The target is an ABM domain-containing protein from an unclassified Cellvibrio.

Target sequence: MAITRINNFEAKVGSEQKLYEFLQSVISVVKNCPGCIGCQLLRSTENSANLVIVEQWDSIEAHRNAASAIPPEQLKAAYDFFATPPSGSYYTE

Starting nanobody, numbered sequentially along the chain: QVQLQESGGGLVQAGGSLRLSCAVSGIDIRMSFLYWYRQAPGKQRELVAIIYILGDEIYADSAKGRFTISRDNTKNTVYLQMDNLKPEDTAVYYCNAWYKGRDYWGQGTQVTVSS

Modelled complex:
């Protein structure tokens, strides 16, 4: 049925707020993609450098199709905010 | 020194398959945006596929459903699996990496699809 995508991000020291603001802009685009049920940006209460986007999708295919909604140049503009490679995985109940 | 080296091109019949490889040295592909482009004679270079640093894959309309971009982080290598090839896929295929604000290019590998 519905699929959860969890994306993990780690900001460089001093870039925590910048990465947060960038990911908010990503959220506002993703929410309008076909098959997106919802998405939420979360900050770690233990480490402000750690951020998570939790997304719900109709299917894995819907999430894959949404990748084109974020142009590579937009992601490159945020490149220097990442301390480590971001990662993501699919989950179901 | 950064190097990208494409391989796996060649002559193939229409409907056939090829797998291109791009061996990357000098940069970490996990922190790179990775691309395949192609250029047919007399045409502008065009995007074929992208794999983002998060691992999301983007395909040009001409490649969707037939081509698959992937990477092997342990070999620092990028791939393009090309299935159901058509004569219009004939081109030189280039691997490109964007890393820390700079673009790096391979020399290209020729793909020729005969009808």

All structures here are models, and every effect on binding is a computed estimate that has not been tested by experiment.

## Variant 1: E57T

With E57T, in the nanobody's CDR2, computed binding goes down sharply. The original glutamate only grazes A67 on a target helix, yet with threonine the model cannot place the nanobody reliably. So faint a contact does not explain the loss. The starting design remains the incumbent, the best design so far.

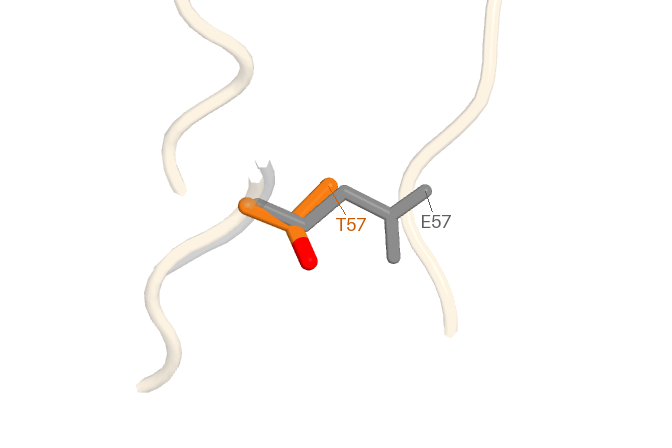
E57T overlaid on the earlier design's pose, with the old side chain gray and the new one orange; target residues, blue in the close-ups, are too distant to appear here. Dashes in these pictures mark polar contacts in a single prediction; the discussion ignores those that don't recur across predictions.

## Variant 2: Y35K

The CDR1 mutation Y35K comes out far behind the incumbent in the prediction. The tyrosine hydrogen-bonds to the target's K76, whereas the lysine variant has no dependable binding geometry. Removing an aromatic ring and bringing a positive charge near a target lysine are both plausible causes.

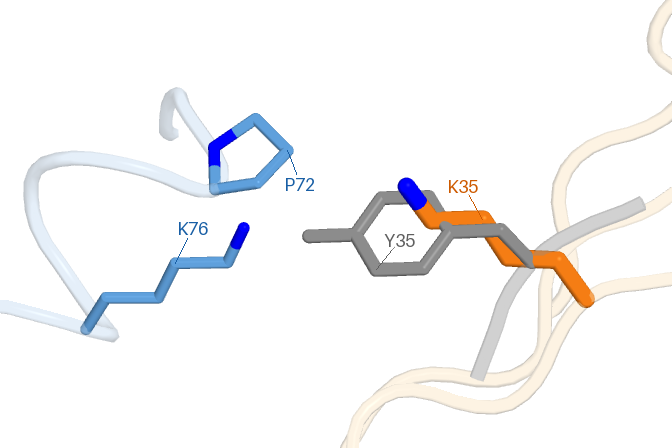
Y35K with the target's P72 and K76.

## Variant 3: Y35F

Y35F leaves computed binding about level with the incumbent. Phenylalanine lacks the hydroxyl, so the hydrogen bond to the target's K76 gives way to a glancing contact. That bond apparently contributes little as long as the ring is kept. With nothing gained, Y35 stays.

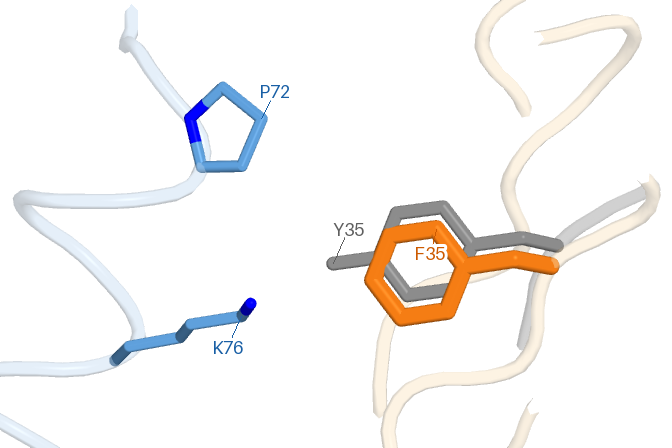
Y35F beside target residues P72 and K76.

## Variant 4: Y52K

Computed binding falls steeply when CDR2 takes the mutation Y52K. The tyrosine lies against the target's helical P72 and L75 and hydrogen-bonds to the backbone of its loop residue I70. With lysine, the position of the nanobody becomes uncertain. Proline and leucine offer nothing to offset a charge, which may make a long, cationic side chain costly here.

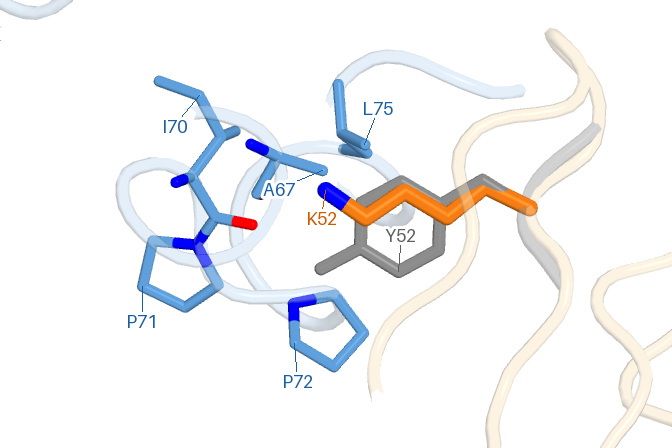
Y52K superimposed on the earlier design's pose, with the target's A67, I70, P72 and L75.

## Variant 5: Y52F

Y52F comes out roughly even with the incumbent in the prediction. The ring still rests on the target's P72 and L75, but the hydrogen bond to the I70 backbone is gone, and the nanobody's D56 loses its contact with target A67. Neither lost interaction seems to matter much. The mutation is not carried forward.

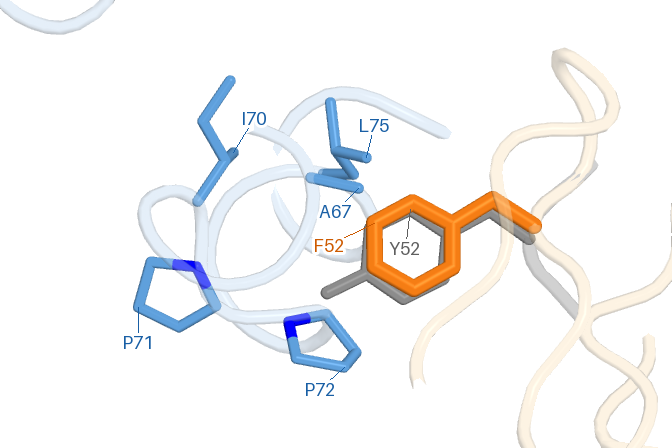
Y52F with A67, I70, P72 and L75 of the target.

## Variant 6: Y35W

Back in CDR1, Y35W sends computed binding far down. The tyrosine's hydrogen bond to the target's K76 has no identifiable replacement, because the model settles on no trustworthy complex. Since phenylalanine does without that bond, the likelier problem is the bulk of the indole. Taken together, the variants at position 35 suggest a space suited to a single six-membered ring.

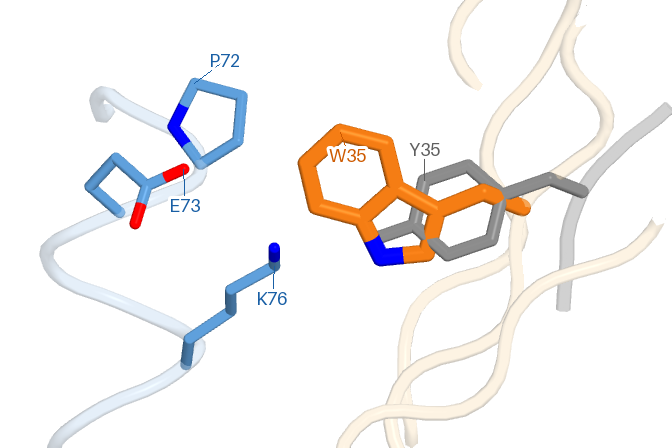
Y35W near the target's P72, E73 and K76.

## Variant 7: Y99S

In CDR3, Y99S trails the incumbent by a wide margin in the prediction. The tyrosine only brushes Y79 on a target helix, but the serine variant cannot be docked with confidence. The direct contact is too slight to account for this. One possibility is that the ring supports the loop, holding the nanobody's neighboring W98 and K100 against target Y79.

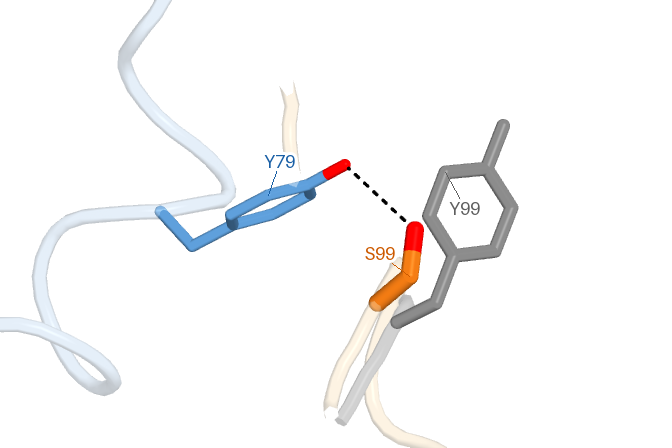
Y99S and the target's Y79.

## Variant 8: I50R

The CDR2 mutation I50R brings a large drop in computed binding. Isoleucine sits at the edge of contact with the target's P72, and arginine leaves the arrangement of the complex unresolved. A long, charged side chain may fit poorly where a compact hydrophobic one lies next to the proline. The incumbent keeps I50.

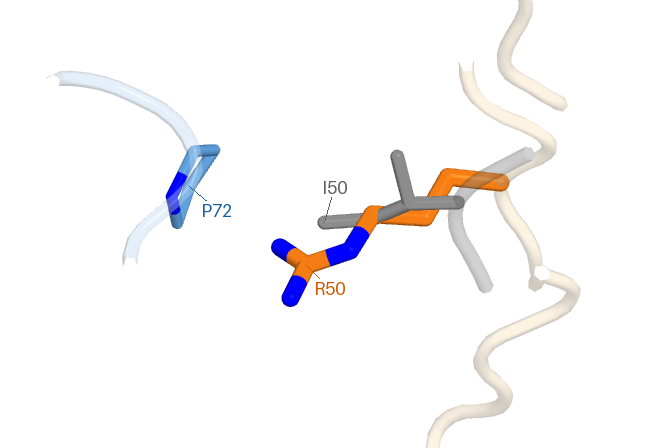
I50R next to P72 of the target.

## Variant 9: E57D

E57D puts the nanobody far behind in the prediction. Aspartate keeps the charge and is just one methylene shorter than the glutamate that skims the target's A67, yet no reliable binding mode emerges. Negative charge alone is evidently not enough. Both threonine and aspartate have less reach than glutamate and different backbone preferences, so the shape of CDR2 could be involved, but the contacts give no answer.

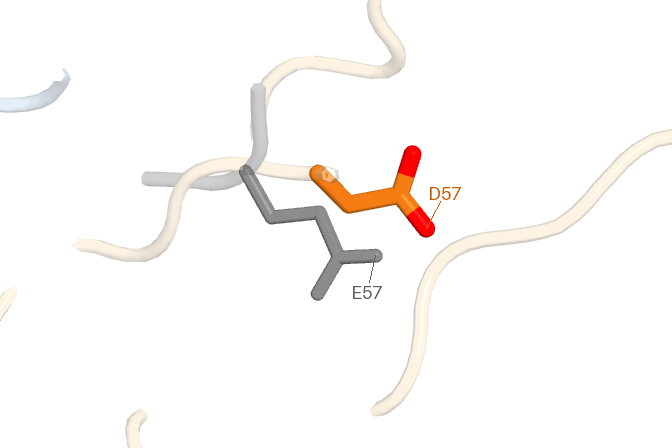
E57D, with no target residue near enough to be drawn.

## Variant 10: I53R

Computed binding goes down heavily with I53R, also in CDR2. The isoleucine nestles against P86 in a target loop, while the arginine variant has no well-defined placement. This surface, which includes the target's F82 and P85, is largely nonpolar and probably compensates poorly for the water that a charged guanidinium group would have to shed.

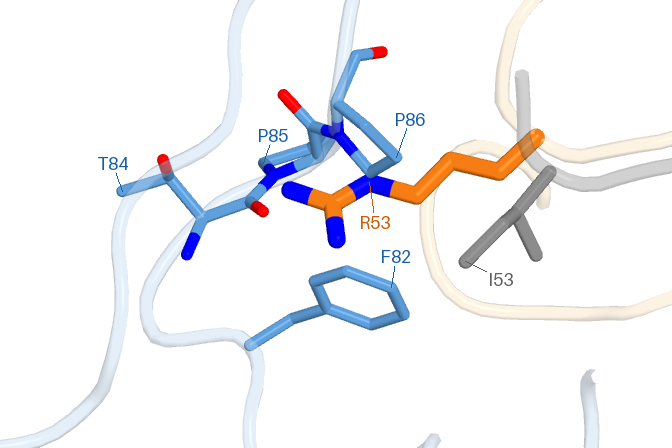
I53R laid over the earlier design's pose, with the target's F82, T84, P85 and P86.

## Variant 11: M31F

M31F, in CDR1, comes out a long way behind the incumbent in the prediction. Methionine lies against the target's Y79 and P85, and its backbone hydrogen-bonds to Y79. With phenylalanine, the model is unsure how the proteins meet. A rigid ring may be unable to follow a space that the slender, flexible methionine can fill.

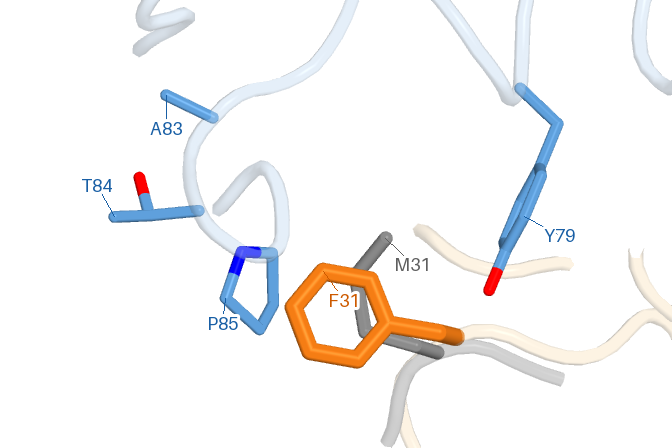
M31F among target residues Y79, A83, T84 and P85.

## Variant 12: M31I

With M31I, computed binding is again much lower than the incumbent's. Isoleucine is hydrophobic and close to methionine in size, but it yields no credible complex in which to recover the contacts with the target's Y79 and P85. Its branch next to the backbone could disturb either the packing or the backbone hydrogen bond. Both substitutions point to a need for an unbranched, flexible chain, so hydrophobicity alone seems insufficient.

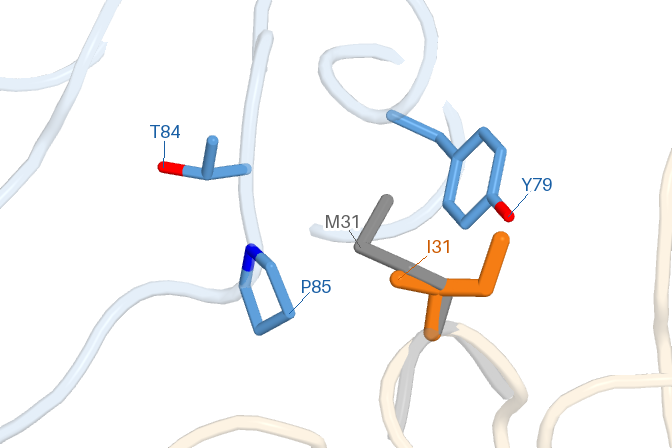
M31I overlaid on the earlier design's pose, alongside the target's Y79, T84 and P85.

## Variant 13: Y99F

The CDR3 mutation Y99F makes little difference to computed binding. Phenylalanine makes the same marginal contact with the target's Y79 as tyrosine does. Set against the serine variant, this suggests that the ring matters and the hydroxyl is dispensable, perhaps because the residue mainly supports the loop. The incumbent is unchanged.

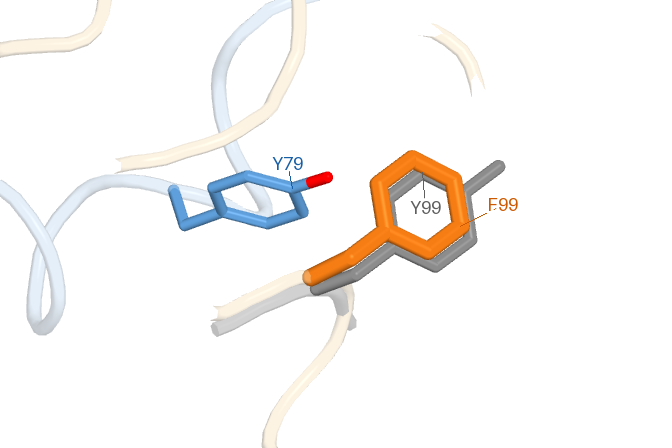
Y99F with Y79 of the target.

## Variant 14: W98E

W98E, next door in CDR3, falls far behind in the prediction. Tryptophan presses against the target's K76 and Y79, and its replacement by glutamate leaves the docking in doubt. Glutamate could in principle pair with the lysine, but it lacks a broad face to lay against the lysine's aliphatic chain and the tyrosine ring. That surface appears more useful here than a complementary charge.

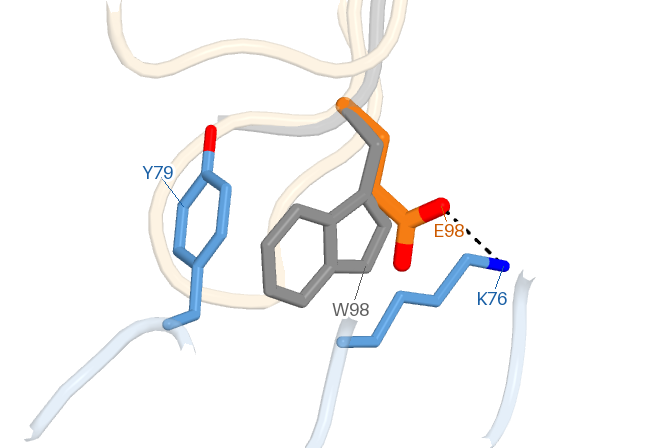
W98E with the target's K76 and Y79.

## Variant 15: Y52R

For Y52R in CDR2, computed binding goes down by a large amount. The tyrosine's contacts with the target's I70, P72 and L75 give way to a complex that cannot be modeled with any certainty. Arginine thus behaves like lysine, strengthening the inference that this nonpolar patch disfavors a long, positively charged side chain.

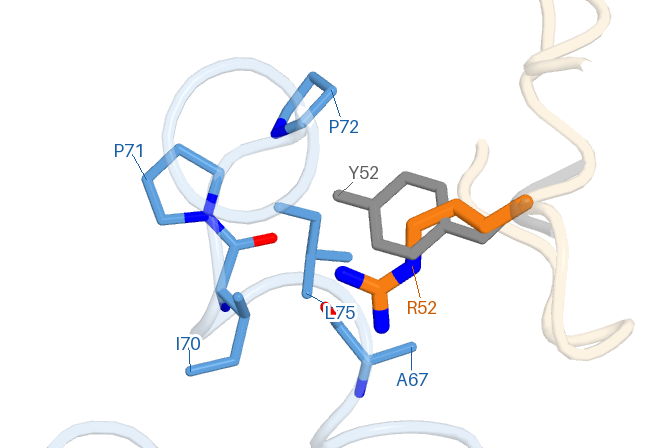
Y52R placed on the earlier design's pose, near target residues A67, I70, P72 and L75.

## Variant 16: L54I

The CDR2 mutation L54I comes out ahead in the prediction. Leucine contacts the target's P86 and S87; isoleucine keeps those contacts and also reaches the strand residues N7 and F9. The two side chains are isomers, so the gain is probably a matter of shape, with the branch nearer the backbone presenting the hydrocarbon surface better to the target's strands. This variant becomes the incumbent.

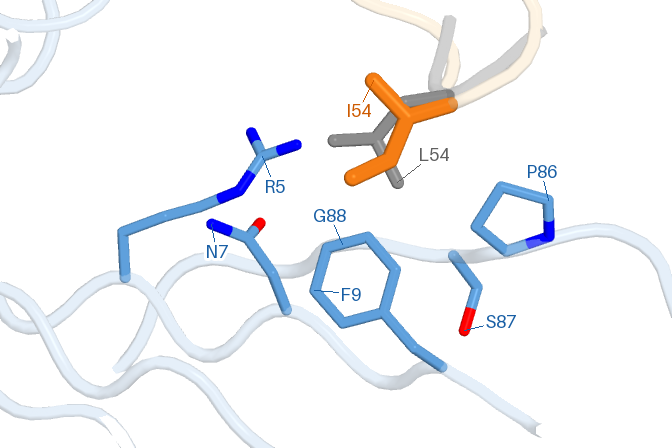
L54I with the target's N7, F9, P86 and S87.

## Variant 17: Y52N

Adding Y52N to the incumbent, which now carries L54I, makes computed binding go up greatly. Asparagine keeps the contact with the target's L75 but gives up tyrosine's packing against P72 and its hydrogen bond to the I70 backbone. Its neighbors in CDR2 make new contacts: I53 meets target F82, and I54 meets target L75 while losing touch with N7.

A smaller, neutral residue may let the loop settle more closely onto the hydrophobic surface. This would fit phenylalanine, which keeps the bulk and changes little, as well as lysine and arginine, which are long and charged. Those were tried alongside L54, however, and asparagine only alongside I54, so the gain may depend on the pairing. Y52N is kept.

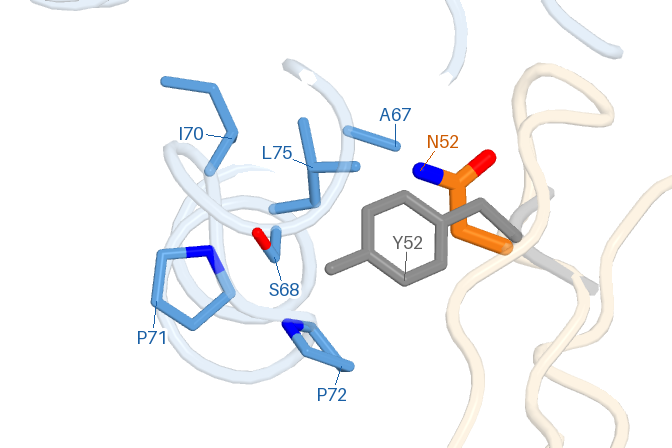
Y52N with A67, S68, I70, P72 and L75 of the target.

## The resulting design

The best design overall carries Y52N and L54I. It comes out far ahead of the starting nanobody in the prediction, and its interface is modeled with confidence.

Final sequence: QVQLQESGGGLVQAGGSLRLSCAVSGIDIRMSFLYWYRQAPGKQRELVAIINIIGDEIYADSAKGRFTISRDNTKNTVYLQMDNLKPEDTAVYYCNAWYKGRDYWGQGTQVTVSS

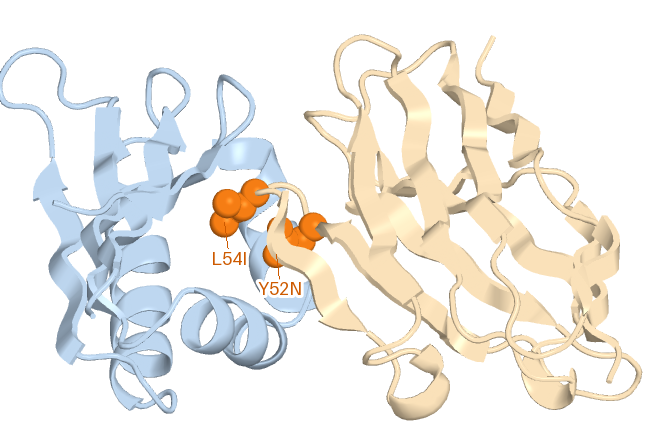
The whole final complex, with the target pale blue, the nanobody pale orange and the side chains that differ from the start shown as orange spheres.

## What the predictions favor against this target

The predictions favor a largely hydrophobic, closely fitted interface. In CDR2, that means a small, neutral asparagine at position 52 against the target's L75, and isoleucines at 53 and 54. Nanobody I53 covers target Y79, F82 and P86, while I54 covers F9, L75, P86 and S87. The nanobody's I50 and I58 both meet target P72, and I58 also lies against A67 and S68. In the final model, nanobody D56 forms a salt bridge with target R5, though no variant tests its value.

In CDR1 and CDR3, the preference is for flexible methionine at 31 against the target's Y79 and P85, tyrosine or phenylalanine at 35 and 99, and tryptophan at 98 against target K76 and Y79. The nanobody's R30, F33 and K100 also make contact, but they are never varied.

The changes to avoid, by these predictions, are positive charge at nanobody positions 35, 50, 52 and 53, tryptophan at 35, phenylalanine or isoleucine at 31, and loss of the aromatic ring at 98 or 99. The nanobody's E57 is best left in place, since even a close substitute sharply lowers computed binding although the residue scarcely meets the target.